# Shaping a minibinder against a DUF6265 protein

How does a small helical protein hold on to a surface that is both oily and charged? Our target, a DUF6265 domain-containing protein from an unclassified Luteitalea, offers strands and loops where hydrophobic side chains lie among arginines. A binder has to cover the nonpolar patches while giving any polar group it buries a partner.

Here is the target: MLTLLLAGLTSVMAEQPQLEGLAWLGGCWQSTAGTRVVTEMWMPADGGVMIGGGRTVVAGQARAFEHLRIRADGEALVYTAVPSGQRETDFRSTATRATGFTVENLAHDFPQRIVYTRTGDASFTARVEGPGPNGPRGFDLAFRRVPCESAPPK

And here is our starting minibinder, 77 residues long: MKKELPISEENVEKLFKYFIKKYPNYSKEEFREELLEFFNDSPFAIFITGVLYSLAKEEYGKKFDTIEELKEFVKKI

Structure prediction before any mutation:
């Protein structure tokens, strides 16, 4: 009889392990090529959600913005992207790893898959994919951690 | 990176007319730079690729399975 009470307590303590595994993503990140600077920032998880944003700057001028969210939904992650001038799109996890995740929405035109992969203590790669004639085709952005208070590049 | 677009100036104008309705702070030269990123498969072309898919769908009723097909559509628009 007492065994059933312990099972109940275990259930209460198993809250958001999928988001806990993403604690490394919290903070500010940049990917730079020439005059193009892409910044991504993530608040730590709280209330079952990580809130984030993206900004693309080219030659000192902001050209694109993106509102981002990652939330737990049962055992899955749901990644939400709202690029400037575009509709909100949800991507649902098909894999979760210690180093990141794969999320997917096959009904979306592009992208259909997003892969975040931690590549070091202060680095990760964001890959976006769409279908191609020889399997998925995509693009990688390599990000490095930066202080959230850092000055913009000149 | 290539400095020449593989599309006519007439077609650049068509694309820009659609684009500027959503992104009015762009100049045409800045838009040409986005198109160059798109045709050169730059990792920074994610934004413009999404916009061009939307243009194909919303204005022309077209859906493409690959970015290569989208490029061919954009060339012939």
């Amino acid at each position: 009889m007492l065994t059933l009470l312990l099972a109940g307590l275990t259930s209460v303590m198993a809250e958001q392990p999928q988001l806990e595994g993403l604690a490394w993503l919290g903070g500010c990140w940049q990917s730079t090529a020439g005059t193009r600077v892409v910044t991504e920032m993530w608040m730590p998880a709280d209330g079952g959600v990580m809130i984030g944003g993206g900004r693309t700057v080219v030659a000192g001028q902001a050209r694109a913005f993106e509102h981002l969210r990652i939330r737990a939904d049962g055992e899955a992650l749901v990644y939400t992207a709202v690029p400037s001038g575009q509709r909100e799109t949800d991507f649902r996890s098909t894999a979760t790893r210690a180093t990141g995740f794969t999320v997917e929405n096959l009904a979306h035109d592009f992208p259909q898959r997003i892969v975040y992969t931690r590549t070091g203590d202060a680095s990760f790669t964001a890959r976006v994919e769409g279908p191609g004639p020889n399997g998925p085709r995509g693009f990688d952005l390599a990000f490095r951690r930066v202080p959230c208070e850092s000055a913009p590049p000149k | 990176m290539k400095k020449e677009l593989p599309i006519s100036e007439e077609n650049v104008e068509k694309l820009f007319k659609y684009f500027i309705k959503k992104y009015p702070n762009y100049s045409k030269e800045e838009f040409r730079e986005e198109l160059l990123e798109f045709f050169n498969d730059s990792p920074f072309a994610i934004f413009i690729t999404g916009v061009l898919y939307s243009l194909a769908k919303e204005e022309y009723g077209k859906k493409f399975d690959t970015i290569e097909e989208l490029k061919e559509f954009v060339k012939k628009i």

Every structure and outcome we discuss is a model's prediction, and none comes from an experiment.

At the start, the binder's helix 2 presents glutamates to target R36 and R63. Helix 3 lays hydrophobic side chains across the strands and target F110, while helix 4 meets target F110, R137 and F139. In each round, a script mutates the best design so far, which we call the parent sequence, and we compare the two.

## Helix 3 and its flanks

Round 1 changes E to W at position 30, F to E at 44, T to L at 66 and E to K at 68. With these in place, predicted binding is weaker than for the parent sequence. The model cannot place this variant reliably. In the parent, E30 and E68 pair with target R63 and R137, F44 covers target A33, R36, V38 and L141, and T66 rests on the loop at target P131. Any of these could be missed.

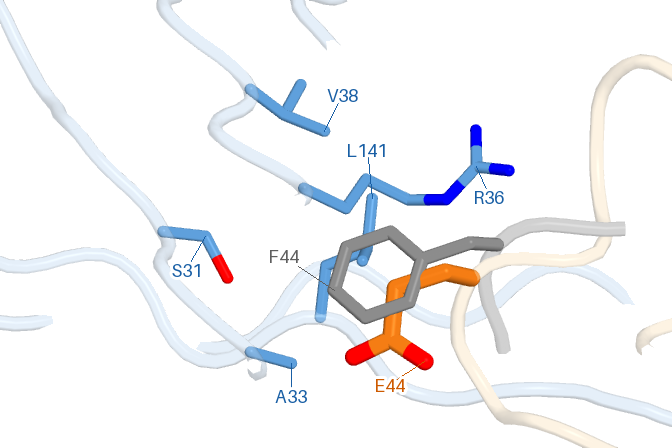
F to E at position 44 near target A33, R36, V38 and L141, with the old side chain gray, the new one orange and target residues blue. Dashes in these pictures mark polar contacts in a single prediction; the description keeps to bonds found in a majority of the models.

Round 2 tries E to D at position 37 and I to V at 46. The predicted effect is detrimental, and the pose is uncertain. Each side chain loses a carbon, so E37's reach to target R36 or I46's fit against target V128 and F139 may suffer. We keep the parent.

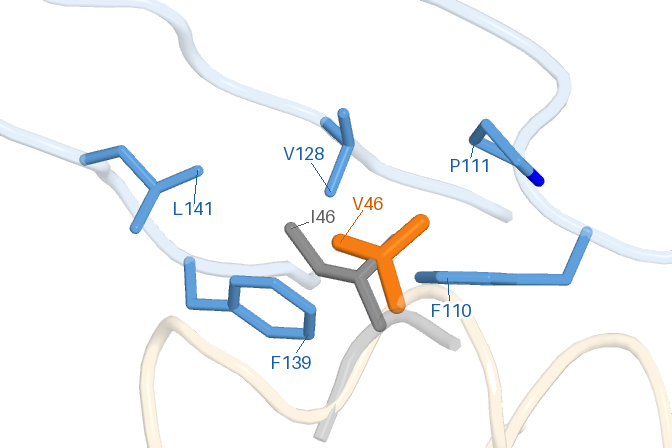
I to V at position 46, beside target V128 and F139.

Round 3 brings F to Y at position 44 and D to K at 65. Predicted affinity goes up, and this becomes the parent sequence. Tyrosine keeps the old ring's contacts and adds a hydrogen bond to target S31, while residue 65 only grazes target P131. The hydroxyl is a plausible explanation, although we cannot separate the mutations.

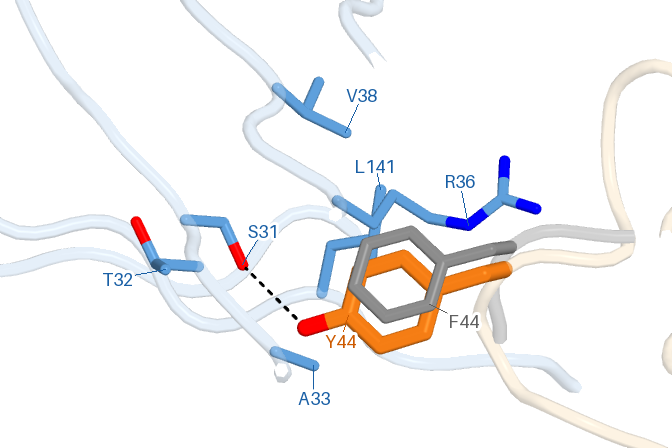
F to Y at position 44, with target S31, A33, R36, V38 and L141.

In round 4, K to P at position 65 with T to Y at 66 greatly weakens predicted binding. No dependable pose emerges. T66 had nestled against target P131, G132 and P133; tyrosine may be too bulky there, or proline may distort the binder's loop.

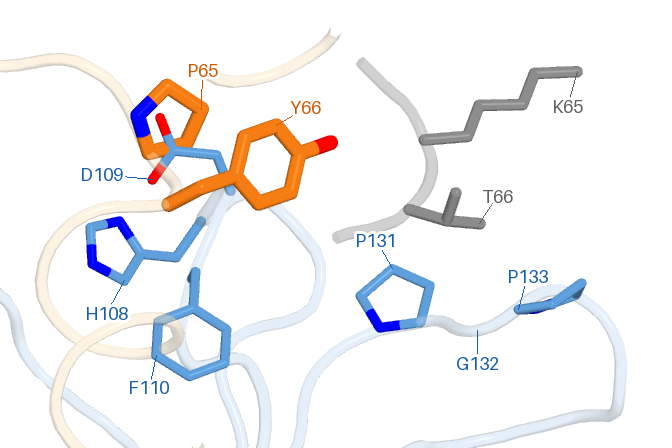
K to P at position 65 and T to Y at 66, overlaid on the earlier pose near target P131, G132 and P133.

## The start of helix 3

Round 5 changes only Y to E at position 44. With glutamate in place, predicted binding is far weaker, and the model is unsure where the binder sits. Target R36 might seem to invite an acid, but tyrosine also covered target A33, V38 and L141, where a charge would probably be costly to bury.

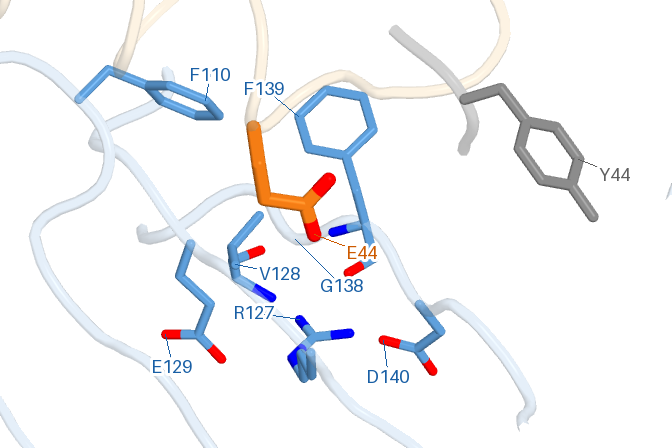
Y to E at position 44, overlaid on the earlier pose, with target V128, F139 and D140 among the residues drawn.

Round 6 tries Y to N at position 44. The predicted effect is about neutral, and tyrosine stays. Asparagine gives up the nonpolar patch and the bond to target S31, but lies against target R36 and makes a backbone hydrogen bond with it. Binder E33 and E37 also lose their salt bridges. So the ring seems dispensable, and glutamate's trouble may be its charge.

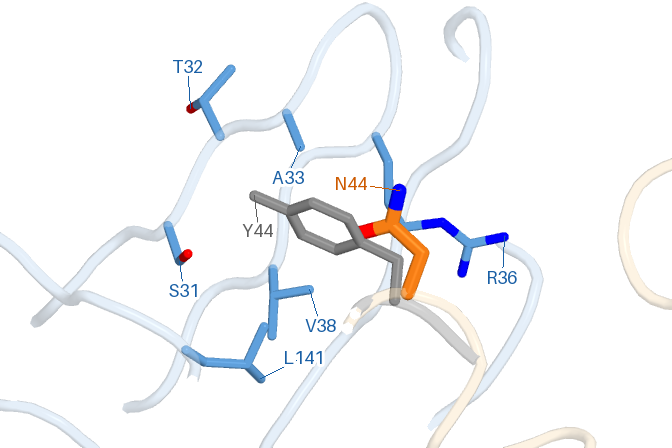
Y to N at position 44, among target S31, A33, R36 and L141.

Round 7 moves next door, with P to Y at position 43. Predicted affinity drops sharply, leaving no trustworthy pose. Proline only brushed target F139, D140 and L141. Perhaps there is no room for a large ring, or proline helps to start helix 3.

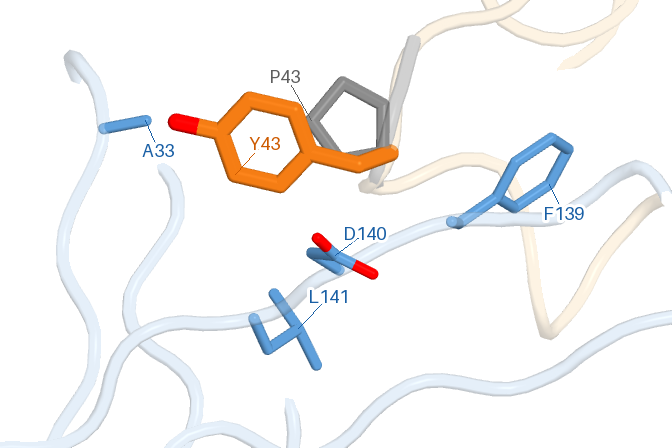
P to Y at position 43, near target F139, D140 and L141.

## Helix 2 and the arginines

In round 8, E to P at position 34 greatly weakens predicted binding, and the binder's placement is unresolved. E34 formed salt bridges with target R36 and R63. Proline removes the charge and also lacks the backbone NH that a helix needs, so either could be responsible.

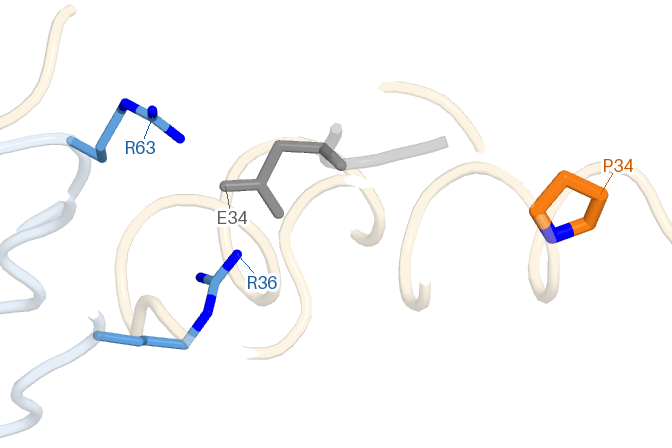
E to P at position 34, overlaid on the earlier pose beside target R36 and R63.

Round 9 combines E to W at position 30, E to S at 34, D to W at 41 and I to F at 67. With these in place, predicted binding is far weaker, with no settled pose. The lost acids had paired with target R36, R63 and R137, and I67 had fitted against target F110 and F139. Lost charge and added bulk are both suspects.

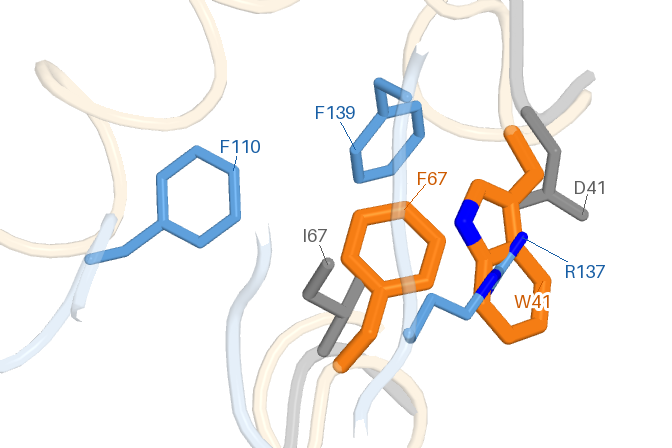
I to F at position 67 and D to W at 41, overlaid on the earlier pose near target F110, R137 and F139.

## Facing the target loop from S84 to R87

Round 10 changes V to A at position 51. The predicted effect is strongly favorable, and we have a new parent sequence. Both residues make only glancing contact with target Q86, so the local contacts do not explain it. Elsewhere, binder K22 now meets target G85 and binder F47 meets target S84, while binder E37 lets go of target R36. The smaller side chain may let the binder settle against this loop.

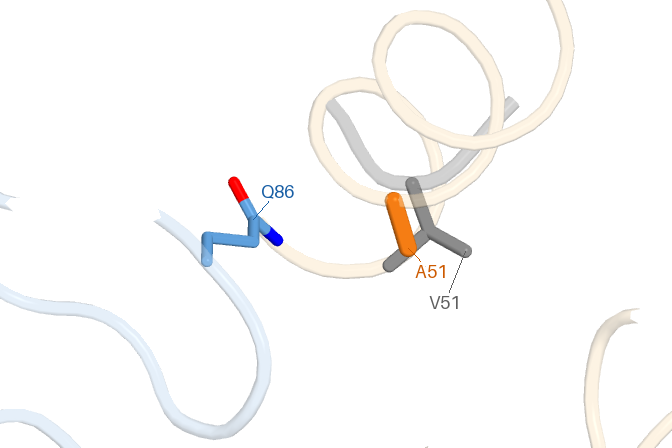
V to A at position 51, next to target Q86.

Round 11 brings Y to N at position 23, E to D at 34, A to S at 45 and S to Q at 54. Predicted affinity rises, and all four mutations carry forward. Where serine had no steady contact, Q54 lies on target Q86 and hydrogen-bonds to the backbone of target G85 and R87. Binder F47 gains a backbone hydrogen bond to target Q86, and binder E58 pairs with target R87.

There are losses too. N23 gives up tyrosine's hold on target S84 and G85, D34 keeps target R63 but not R36, and binder K22, Y26 and Y44 lose hydrogen bonds. S45 merely skims target F139. The new bonds to the loop may outweigh the losses, but no single mutation can take the credit.

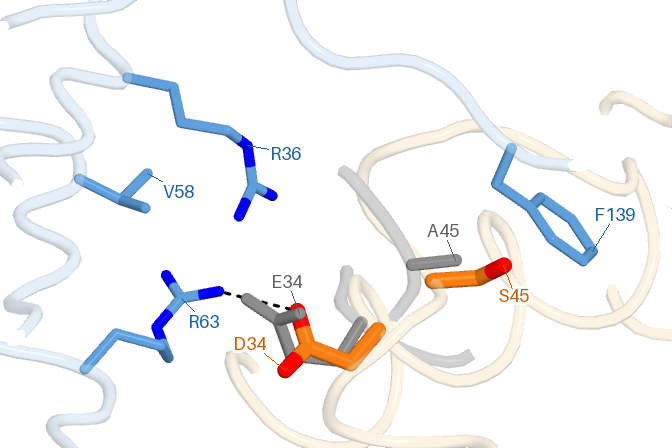
E to D at position 34 and A to S at 45, with target R36, R63 and F139.

In round 12, K to R at position 22, E to K at 33, D to H at 34 and Q to K at 54 together greatly weaken predicted binding. The model finds no convincing arrangement. E33 and D34 had both paired with target R63, which lysine could repel, and Q54's amide is gone from the loop.

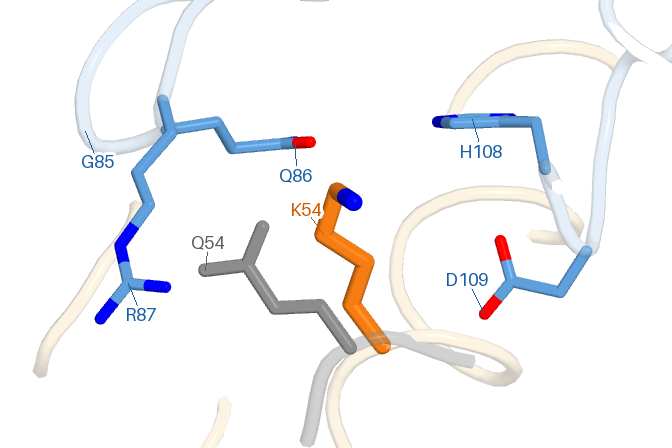
Q to K at position 54, near target G85, Q86 and R87.

## Across the face, from R63 to R137

Round 13 changes N to G at position 23 and E to L at 30. With these in place, predicted binding is far weaker. Glycine loses a faint contact with target S84 and G85. Leucine trades the salt bridge with target R63 for a backbone hydrogen bond and packing against target V58 and Q61, and binder P24 and D34 gain packing too. These additions apparently cannot offset the lost charge pair or a floppier loop.

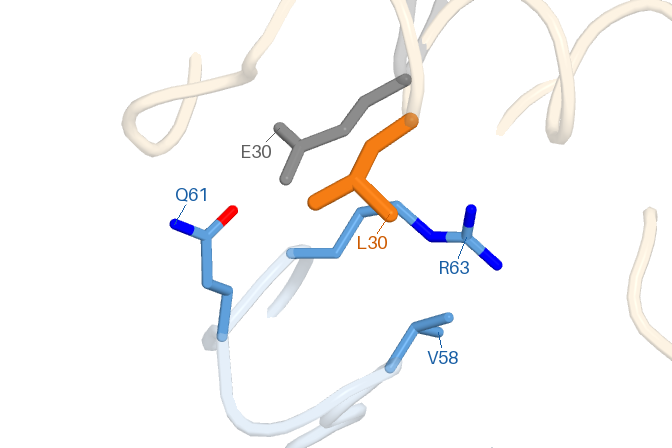
E to L at position 30, with target V58, Q61 and R63.

Round 14 pairs Y to D at position 44 with Q to H at 54. The predicted effect is strongly detrimental, and the pose is in doubt. An acid again replaces the ring that covered target A33, R36 and L141, echoing round 5, though histidine may also disrupt Q54's bonds to the target backbone.

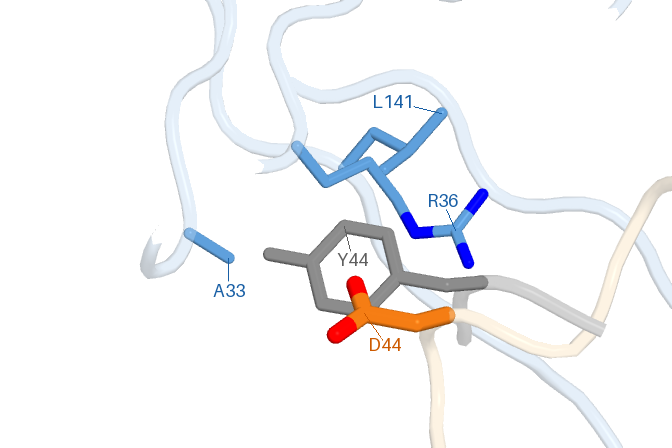
Y to D at position 44, beside target A33, R36 and L141.

Round 15 tries I to L at position 67. Predicted affinity is essentially flat, so isoleucine stays. Leucine loses the packing against target F110 and F139 but keeps the backbone-to-backbone hydrogen bond with target P131, and binder T66 picks up target P133. The exact side-chain fit here seems negotiable.

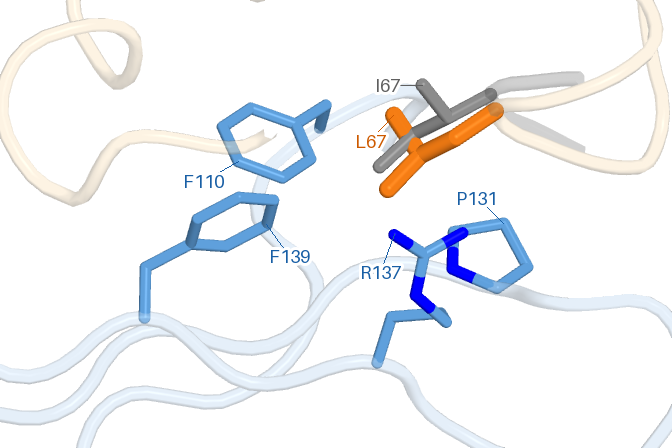
I to L at position 67, among target F110, P131, R137 and F139.

In round 16, S to Q at position 42, I to V at 46, F to L at 47 and K to R at 57 weaken predicted binding. Residue 42 still grazes target F139, R57 keeps the salt bridge with target D109, and V46 even adds target F110. But L47 exchanges target A64 and S84 for target E66, and binder I67 loses its bond to target P131. These shifts may matter more than the contacts that binder E37 and Y44 regain.

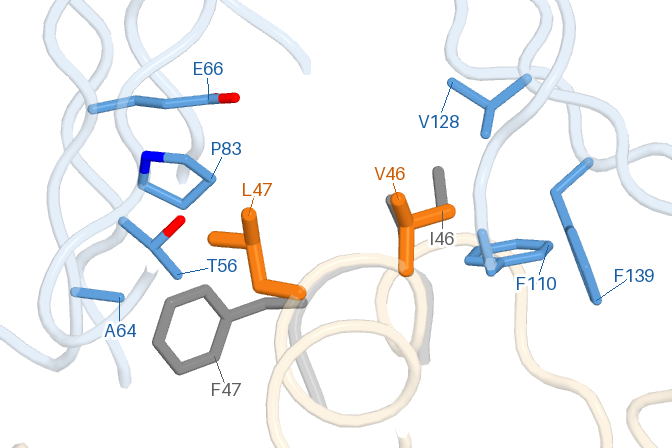
F to L at position 47 and I to V at 46, with target A64, E66, P83, V128 and F139.

Round 17 changes Y to D at position 26, E to S at 30, Y to K at 53 and E to Y at 68. With these in place, predicted binding is far weaker, and no reliable complex emerges. Y26 and E30 had held target R63, Y53 had covered target D109 and F110, and E68 had paired with target R137. Too much changes to single out a cause.

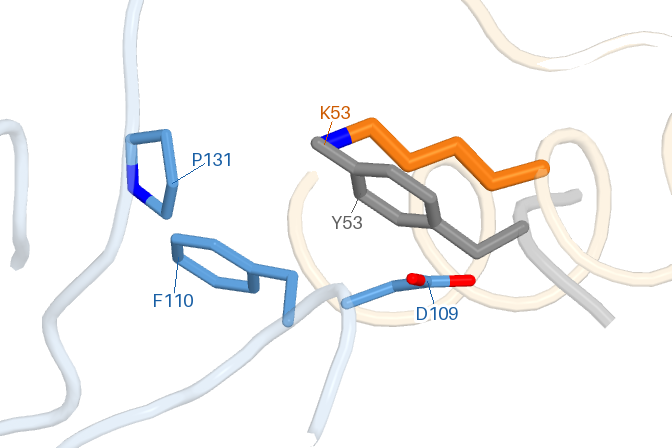
Y to K at position 53, near target D109, F110 and P131.

Round 18 changes just Q to F at position 54. The predicted effect is detrimental. The ring lies against target Q86 and R87 but cannot replace the amide's hydrogen bonds. Binder F47 also loses its bond to target Q86, although binder I46 gains target L141. This suggests that the loop prefers a polar partner.

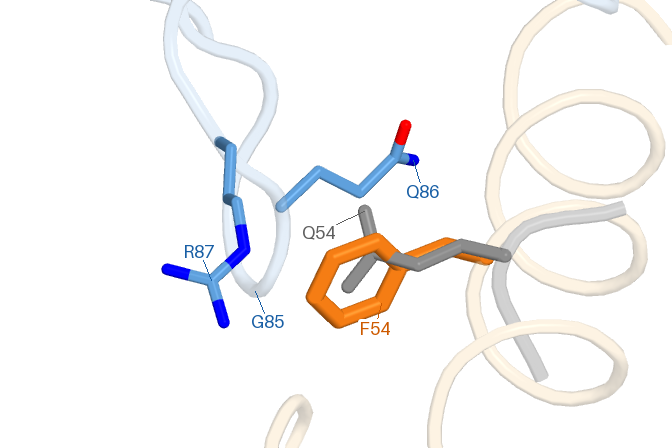
Q to F at position 54, against target G85, Q86 and R87.

Round 19 combines D to S at position 34, E to N at 58, I to H at 67 and E to N at 68. Predicted affinity falls steeply. The salt bridge to target R63 becomes a hydrogen bond, and those from positions 58 and 68 to target R87 and R137 vanish. H67 leaves target F110 and F139 for R137, and binder Q54 shifts a bond from target G85 to Q86. Binder E37 regains target R36, yet the overall loss of acids is a plausible cause.

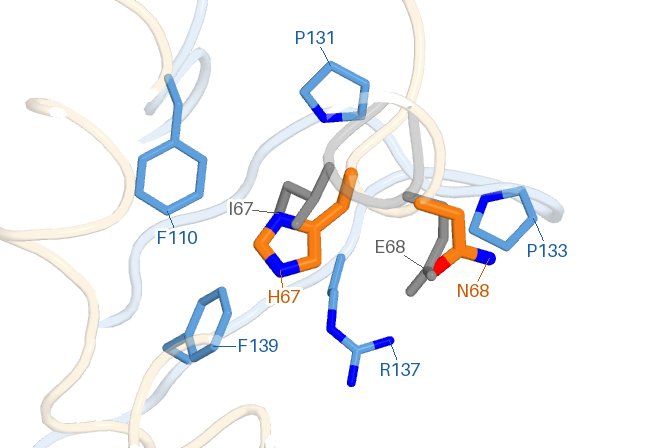
I to H at position 67 and E to N at 68, with target F110, P133, R137 and F139.

## What this surface asks of a binder

The best design comes from round 11, and is predicted to bind far better than the start, with a confidently modelled interface. It carries Y to N at position 23, E to D at 34, F to Y at 44, A to S at 45, V to A at 51, S to Q at 54 and D to K at 65.

Here is its sequence: MKKELPISEENVEKLFKYFIKKNPNYSKEEFREDLLEFFNDSPYSIFITGALYQLAKEEYGKKFKTIEELKEFVKKI

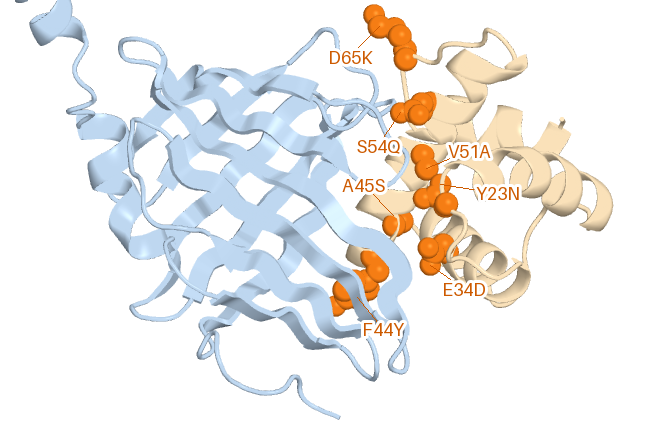
The whole final complex, with the target pale blue, the binder pale orange and side chains that differ from the start as orange spheres.

The predictions favor a hydrophobic center on helix 3, with binder I46, F47, T49 and Y53 covering target V128, F139, P83 and F110. Around it they favor acids: binder E30, E33 and D34 for target R63, D41 and E68 for target R137, and E58 for target R87. Binder K57 answers target D109. Most of this evidence comes from grouped mutations, so the pattern is firmer than any individual assignment.

Single mutations speak more clearly. The predictions favor a small alanine at binder position 51 and a hydrogen-bonding glutamine at 54. Position 44 accepts uncharged tyrosine or asparagine, and position 67 either isoleucine or leucine. They argue against an acid at 44, phenylalanine at 54, proline at 34 in helix 2, replacing P43 with a bulky ring, and stripping away the acids that face the target's arginines.